Designing a minibinder for a RidA family protein

The target is a RidA family protein from Pseudomonadota.

Target sequence: MDQTLYLSGQVGLIPGTQKLIPGGIAEETRQTMDNIRQVLSAYSYELNDVVKCTVFLNDMKDFPAFNEAYKRYFQSGHLPARSTVGVSGLAMNAKVEVECFAAK

Starting binder, a 94-residue minibinder: DEELLRALRDFENGLGGVDSSDPERVELYREVNRLYIHVYAREHGQKIINRLSPPNRNSIYQMLSEAEKLAEKNPELAEAYRELREEIEEYLSQ

Structure prediction before any mutation:
Amino acid sequence: MDQTLYLSGQVGLIPGTQKLIPGGIAEETRQTMDNIRQVLSAYSYELNDVVKCTVFLNDMKDFPAFNEAYKRYFQSGHLPARSTVGVSGLAMNAKVEVECFAAK
Amino acid sequence: DEELLRALRDFENGLGGVDSSDPERVELYREVNRLYIHVYAREHGQKIINRLSPPNRNSIYQMLSEAEKLAEKNPELAEAYRELREEIEEYLSQ
């Protein structure tokens, strides 16, 4: 039976720690997406199964750099629906949080 | 329920265009997205895994109350809010 997998919002924590990866928005985006991929894999899902992501940016000026790192995780023709919202303050002082769900 | 999914997405997109200084806007954004996921899974006959709390009638009305407050402050949201409210009321009538 096919299932919808919900992933709570992920930030760029270094795996096994409570510490954000250093290096700014591009590095946090990559770590966030890697963390999402790890959760997907634990349930036997992959990035191609993602239907929609919601992105929270602490500073919308980071959007171009965020987007460049983010889109490399999805190939042409497999981009999930996305909405992006600017917020003031994310957990752990993260620059980005990404919340996705997948279905197959 | 494709109309409800569209109304939820349209309202969520409108929230992205509103000034981000209000922390209640962020919580509303999360609530709208989580209802979307629930409706999506129901529409496809799928169970949700990884412990997303199921919405109840009261929490959906609370979400609509917060959406109404934000739409009153932001005229560009008014149409999306009205469509969302209509679709949610229809959804809850079943």
């Amino acid at each position: 039976m096919d299932q919808t997998l919900y992933l709570s919002g992920q930030v760029g924590l270094i795996p096994g720690t409570q510490k954000l990866i250093p290096g700014g928005i591009a590095e946090e985006t990559r770590q966030t997406m890697d963390n999402i991929r790890q959760v997907l894999s634990a349930y036997s899902y992959e990035l191609n199964d993602v239907v929609k992501c919601t992105v929270f940016l602490n500073d919308m000026k980071d959007f171009p750099a965020f987007n460049e790192a983010y889109k490399r995780y999805f190939q042409s023709g497999h981009l999930p629906a996305r909405s992006t919202v600017g917020v003031s303050g994310l957990a752990m002082n993260a620059k980005v949080e990404v919340e996705c769900f997948a279905a197959k | 329920d494709e109309e409800l999914l569209r109304a939820l997405r349209d309202f969520e997109n409108g929230l992205g265009g509103v000034d981000s200084s209000d922390p209640e806007r962020v919580e509303l954004y999360r609530e709208v997205n989580r209802l979307y996921i629930h409706v999506y899974a129901r529409e496809h006959g799928q169970k949700i895994i990884n412990r997303l709390s199921p919405p109840n009638r009261n929490s959906i009305y609370q979400m609509l109350s917060e959406a109404e407050k934000l739409a009153e402050k932001n005229p560009e949201l008014a149409e999306a809010y009205r469509e969302l409210r209509e679709e949610i009321e229809e959804y809850l009538s079943q």

The site is mainly a face of the target's beta strands. It offers aromatic rings (Tyr6, Phe56, Phe101), polar groups (Thr54, Ser83) and charges (Lys52, Glu97, Glu99). The binder lays its second helix across this face, while the following loop pairs with the target strand running from Thr4 to Tyr6.

All structures and effects on binding here are computed, not measured. Each trial modifies the best design so far, initially the starting binder, and is compared with it.

1. Q: Do N33T and R34A do anything to binding? A: Yes, they are predicted to weaken it. In the binder's second helix, Asn33 hydrogen-bonds to target Lys52 and Thr54, and Arg34 forms a salt bridge with target Glu99. The variant cannot be placed reliably, perhaps because threonine is shorter and alanine has no charge.

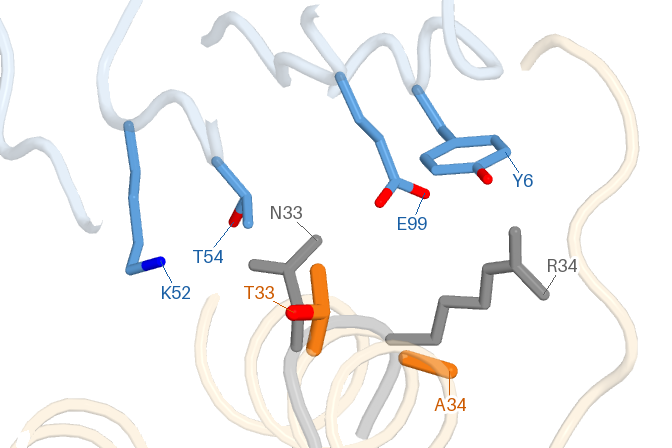
N33T and R34A near target Tyr6, Lys52, Thr54 and Glu99, with old side chains gray, new ones orange and target residues blue. Only one of the repeated predictions is pictured each time, with dashes for its possible hydrogen bonds; the description keeps to bonds found in a majority of the models.

2. Q: In what direction, if any, would N33K and I49H move binding? A: Downward, by prediction. N33K puts a positive charge near target Lys52, while I49H makes a loop side chain lying against target Gln3 and Leu5 more polar. Either could hurt, but the modelled complex is too uncertain to tell.

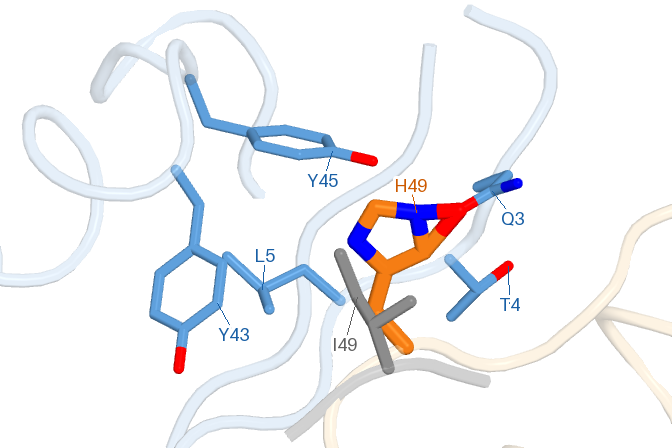
I49H beside target Gln3, Thr4, Leu5 and Tyr43.

3. Q: Are N33G, R34L, N50F and L52Y tolerated without loss of affinity? A: No, predicted affinity falls. The helix gives up side chains that bond to target Lys52, Thr54 and Glu99. In the loop, rings replace Asn50, which hydrogen-bonds to target Tyr43 and the Tyr6 backbone, and Leu52, which rests on Tyr6. No trustworthy structure shows where those rings go.

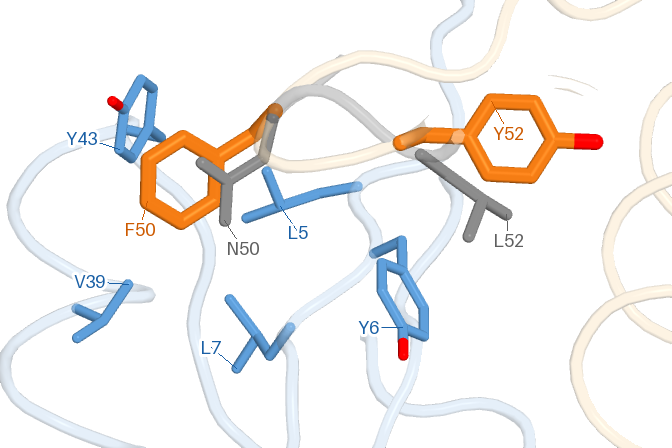
N50F and L52Y near target Leu5, Tyr6 and Tyr43.

4. Q: Could R30M, R34Q and Q46V weaken the interaction? A: Yes, they likely do, according to the prediction. The binder's two arginines supply its salt bridges to target Glu97 and Glu99, and loop residue Gln46 hydrogen-bonds to target Thr4. The new arrangement is unresolved, though leaving an acidic patch without positive partners is a plausible cost.

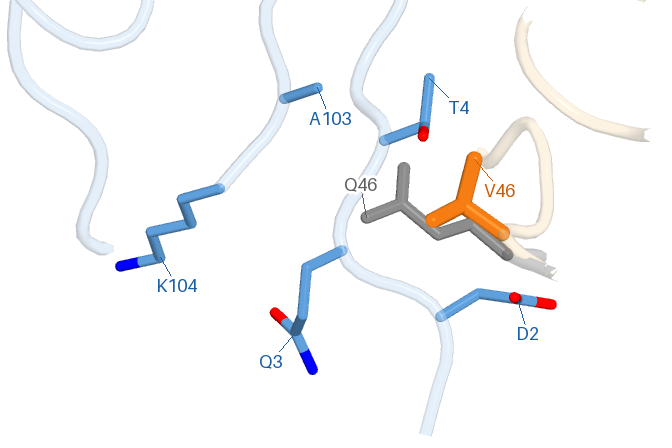
Q46V among target Asp2, Gln3, Thr4 and Lys104.

5. Q: What consequence do E12A, I37Y and Q46H have for binding? A: It is predicted to become weaker. Glu12, in the binder's first helix, pairs with target Lys52 and hydrogen-bonds to Thr54 and Ser83, which alanine's side chain cannot do. Tyrosine may crowd the space Ile37 fills against target Tyr6 and Phe101, and histidine may miss target Thr4. Without a dependable structure, these remain guesses.

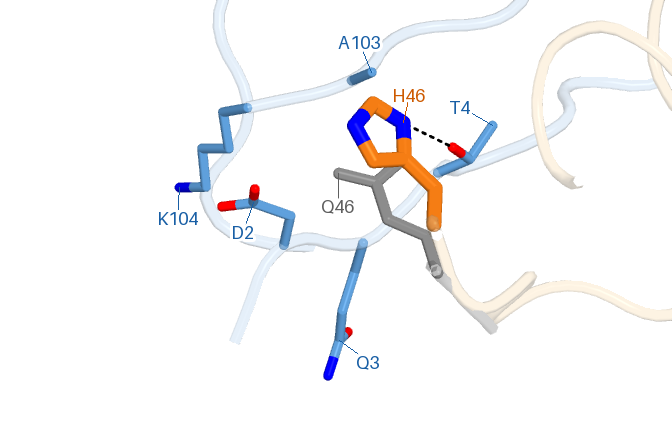
Q46H beside target Asp2, Gln3 and Thr4.

6. Q: Do Y40S and L52H affect binding at all? A: Yes, computed binding weakens. The binder's Tyr40 covers target Val51 and Phe101, and its Leu52 leans on target Tyr6. Smaller or more polar replacements probably shield these surfaces less well, although the variant's position is uncertain.

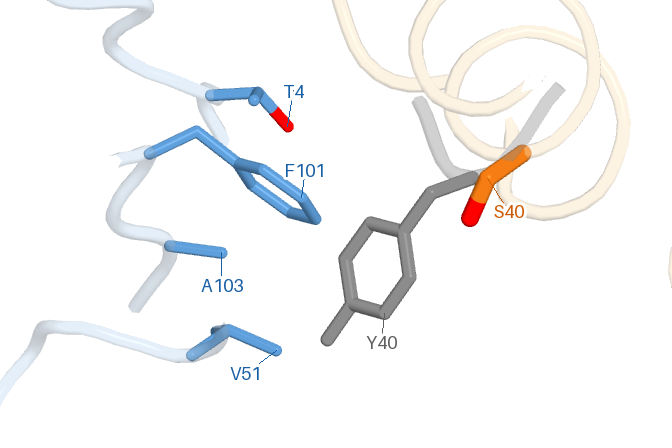
Y40S facing target Val51, Phe101 and Ala103.

7. Q: Which way, if any, would Q46E and N50D move binding? A: Downward, in the prediction. Both loop amides become acids, losing side-chain hydrogen-bond donors near target Thr4 and Tyr6. Glu46 might also be repelled by target Asp2, but no firm binding geometry emerges to check this.

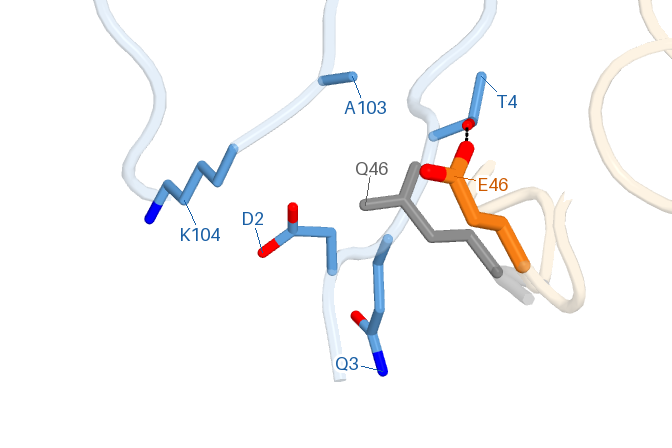
Q46E near target Asp2, Gln3, Thr4 and Lys104.

8. Q: Can the binder take V26E, R30Y, Y40F and A41G without losing affinity? A: No, affinity is expected to drop. Along the second helix, an acid replaces a valine touching target Phe56 and Val87, and the charge paired with target Glu97 and Glu99 disappears. Position 40 sheds only a hydroxyl, while glycine removes the methyl against target Thr4. The complex is poorly defined, and no single substitution can be blamed.

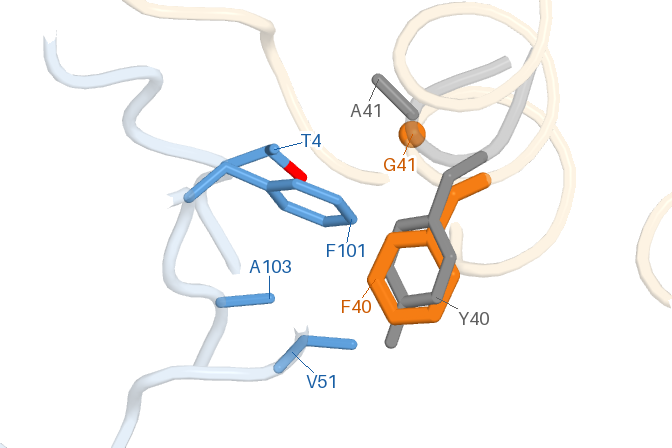
Y40F and A41G opposite target Thr4, Val51 and Phe101.

9. Q: Could R30M, Y40W and N50P weaken the interaction? A: Yes, that is the predicted result. Methionine cannot keep Arg30's salt bridges, tryptophan needs more room against target Val51 and Phe101, and proline constrains the loop beside target Leu5 and Tyr6. Any might contribute, as the binder finds no convincing placement.

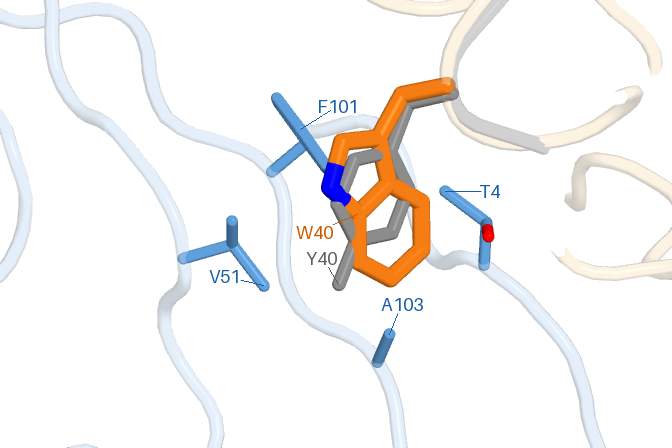
Y40W facing target Val51, Phe101 and Ala103.

10. Q: What do R9T, I37L and K47R mean for binding? A: Modelled binding becomes weaker, and the docking is unreliable. The binder's Arg9 only grazes target Ala81, Lys47 bonds to target Thr4 through its backbone, and leucine keeps Ile37's hydrophobic character against target Tyr6 and Phe101. These contacts do not explain the loss.

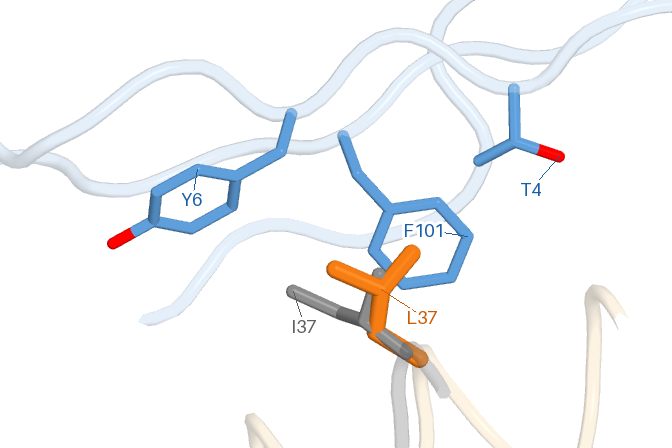
I37L near target Thr4, Tyr6 and Phe101.

11. Q: Do P23D, V26A, Y29M and I37V do anything to binding? A: Yes, they are predicted to strengthen it. Where the binder's Pro23 had no lasting contact, Asp23 hydrogen-bonds to target Ser88. Ala26 keeps target Phe56 and trades Val87 for Val85; Met29 keeps Thr54, Ser83 and Val85 but leaves Phe56; Val37 keeps Phe101 but leaves Tyr6. Slimmer side chains may let the helix settle differently, and binder Gly17 gains a backbone bond to target Thr84, though a few other contacts lapse. All four substitutions carry forward, sharing the credit.

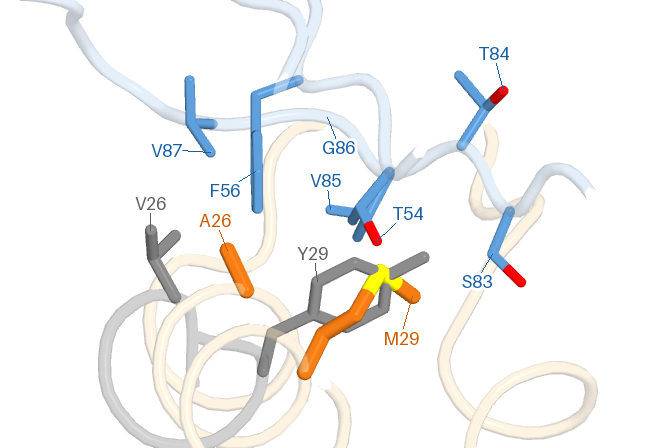
Y29M and V26A against target Thr54, Phe56, Ser83, Val85 and Val87.

12. Q: In what direction, if any, would Y40F and N50G move binding? A: Sharply upward, by prediction. The binder's Phe40 retains target Val51 and Phe101 and adds Ala103, suggesting that this hydrophobic patch suits a ring without a hydroxyl. Gly50 gives up asparagine's bond to the target Tyr6 backbone, but its flexibility may ease the loop. Y40F also appears in the weaker variant of trial 8, so context matters. Both substitutions are kept.

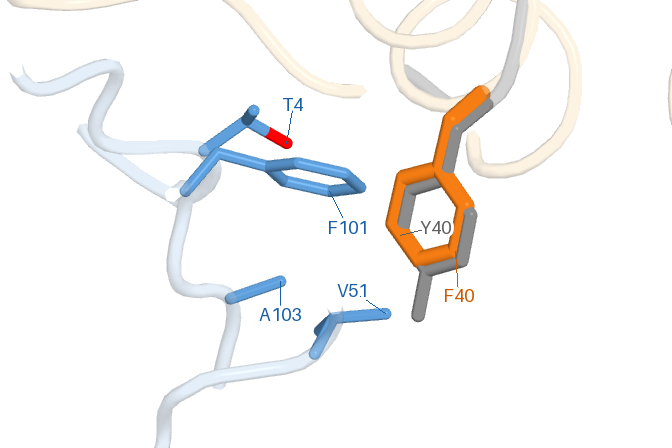
Y40F against target Val51, Phe101 and Ala103.

13. Q: Are R34Y, Q46S and L52D tolerated without loss of affinity? A: No, predicted affinity falls steeply. The binder's Tyr34 touches target Tyr6 but loses arginine's hydrogen bond to it and the Glu99 salt bridge. Asp52 no longer holds Tyr6, whereas Ser46 preserves the bond to target Thr4. This points toward positions 34 and 52, although binder Gly17 and Ser21 also lose contacts.

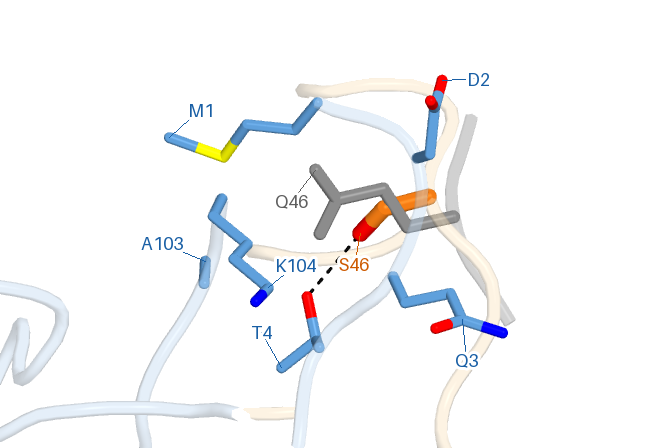
Q46S beside target Asp2, Gln3 and Thr4.

14. Q: Could R25M and F40V weaken the interaction? A: Yes, and greatly, in the prediction. The binder's Arg25 merely brushes target Val85, while Phe40 spans target Val51, Phe101 and Ala103. Valine is probably too short to cover that patch, making it the likelier cause, though the variant yields no credible complex.

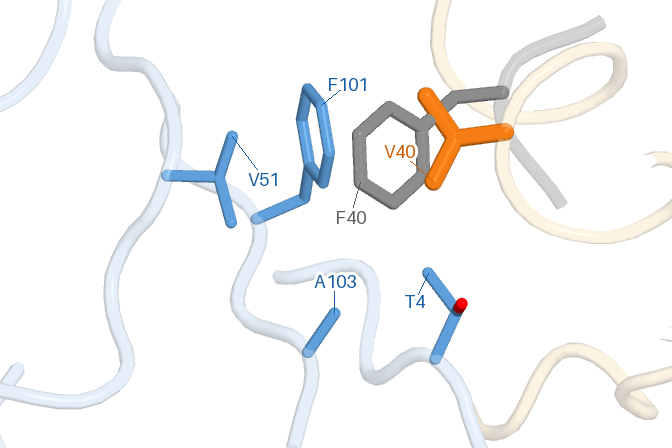
F40V opposite target Val51, Phe101 and Ala103.

15. Q: What consequence do R30F and I49R have for binding? A: Computed binding becomes much weaker. The binder's Phe30 touches target Glu99 but loses both salt bridges and the Phe56 contact. Arg49 keeps the backbone pairing with target Thr4 and Tyr6 and adds contacts with Gln3 and Tyr43. Those gains seemingly cannot offset the lost charge pairing and the loss of backbone bonds to target Thr84, Gly86 and Val87.

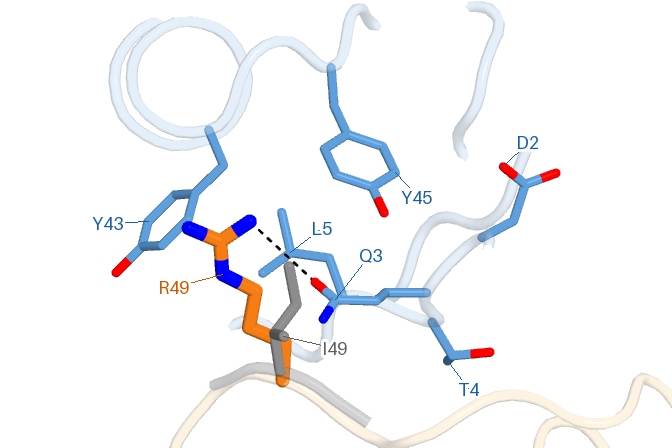
I49R near target Gln3, Thr4, Leu5 and Tyr43.

16. Q: Do G16S, I48V and E72R change binding at all? A: Yes, they are predicted to strengthen it. In the binder's loops, Ser16 skims target Ser83 as well as Thr84, and Val48 touches target Thr4 more lightly than isoleucine did. Position 72, in the third helix, has no consistent target contact before or after. The contacts leave the gain unexplained, and all three substitutions are kept.

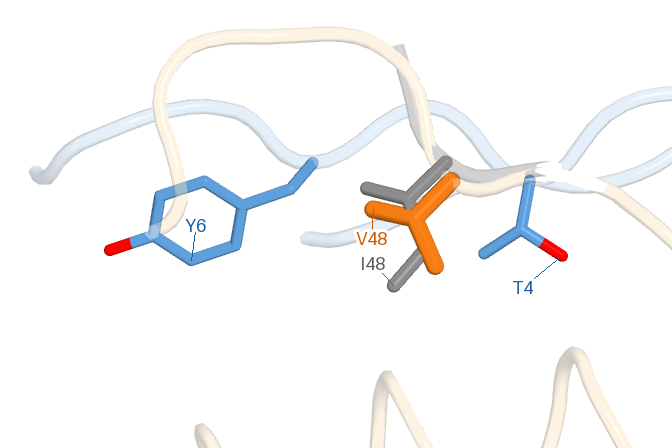
I48V beside target Thr4 and Tyr6.

17. Q: Where, if anywhere, would S20L, S21Q and K47R move binding? A: Downward, as modelled. The binder's Ser20 lies lightly against target Met60 and Gly86, and Ser21 against Val87; neither larger replacement stays in contact. Arg47 retains the backbone bond to target Thr4, so the loss may come from the serine loop pulling away.

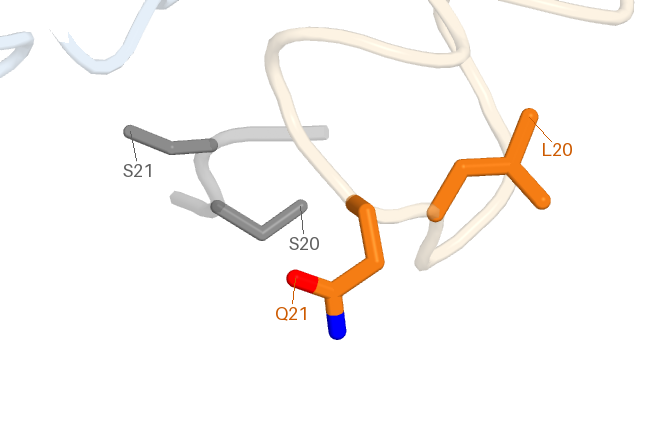
S21Q and S20L, with the old binder laid onto the new pose and no target residue close enough to draw.

The best design overall comes from trial 16 and carries G16S, P23D, V26A, Y29M, I37V, Y40F, I48V, N50G and E72R. It is predicted to bind far better than the start, with a confidently modelled interface.

Final sequence: DEELLRALRDFENGLSGVDSSDDERAELMREVNRLYVHVFAREHGQKVIGRLSPPNRNSIYQMLSEAEKLARKNPELAEAYRELREEIEEYLSQ

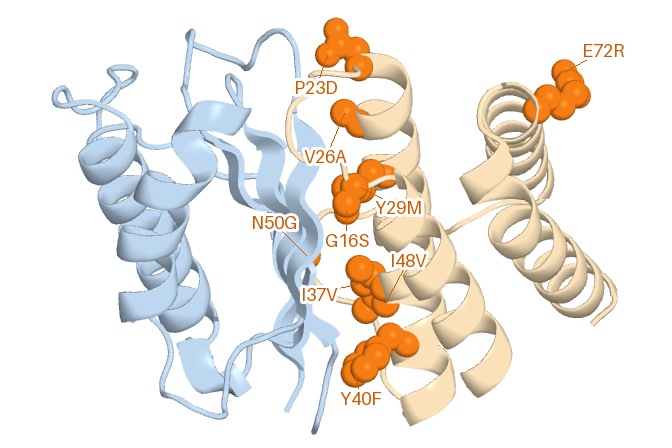
The final complex, with the target pale blue, the binder pale orange and side chains that differ from the start as orange spheres.

What does this target want from a binder? Every trial combines substitutions, so the evidence for individual positions is indirect. The predictions favor complementary charges: binder Glu12 against target Lys52, supported by Asn33, and binder Arg30 and Arg34 against target Glu97 and Glu99.

They also favor fitted hydrophobic side chains: binder Phe40 over target Val51, Phe101 and Ala103, Tyr36 and compact Val37 against Phe101, and Ala26 and Met29 near Val85. At the edges, they favor binder Asp23 bonding to target Ser88, small serines at 20 and 21, and a loop whose residues 47 and 49 pair backbones with target Thr4 and Tyr6, followed by Gly50 and hydrophobic Leu52.

The predictions argue against removing those charges, shrinking the ring at binder position 40, making position 52 polar or enlarging the serines at 20 and 21.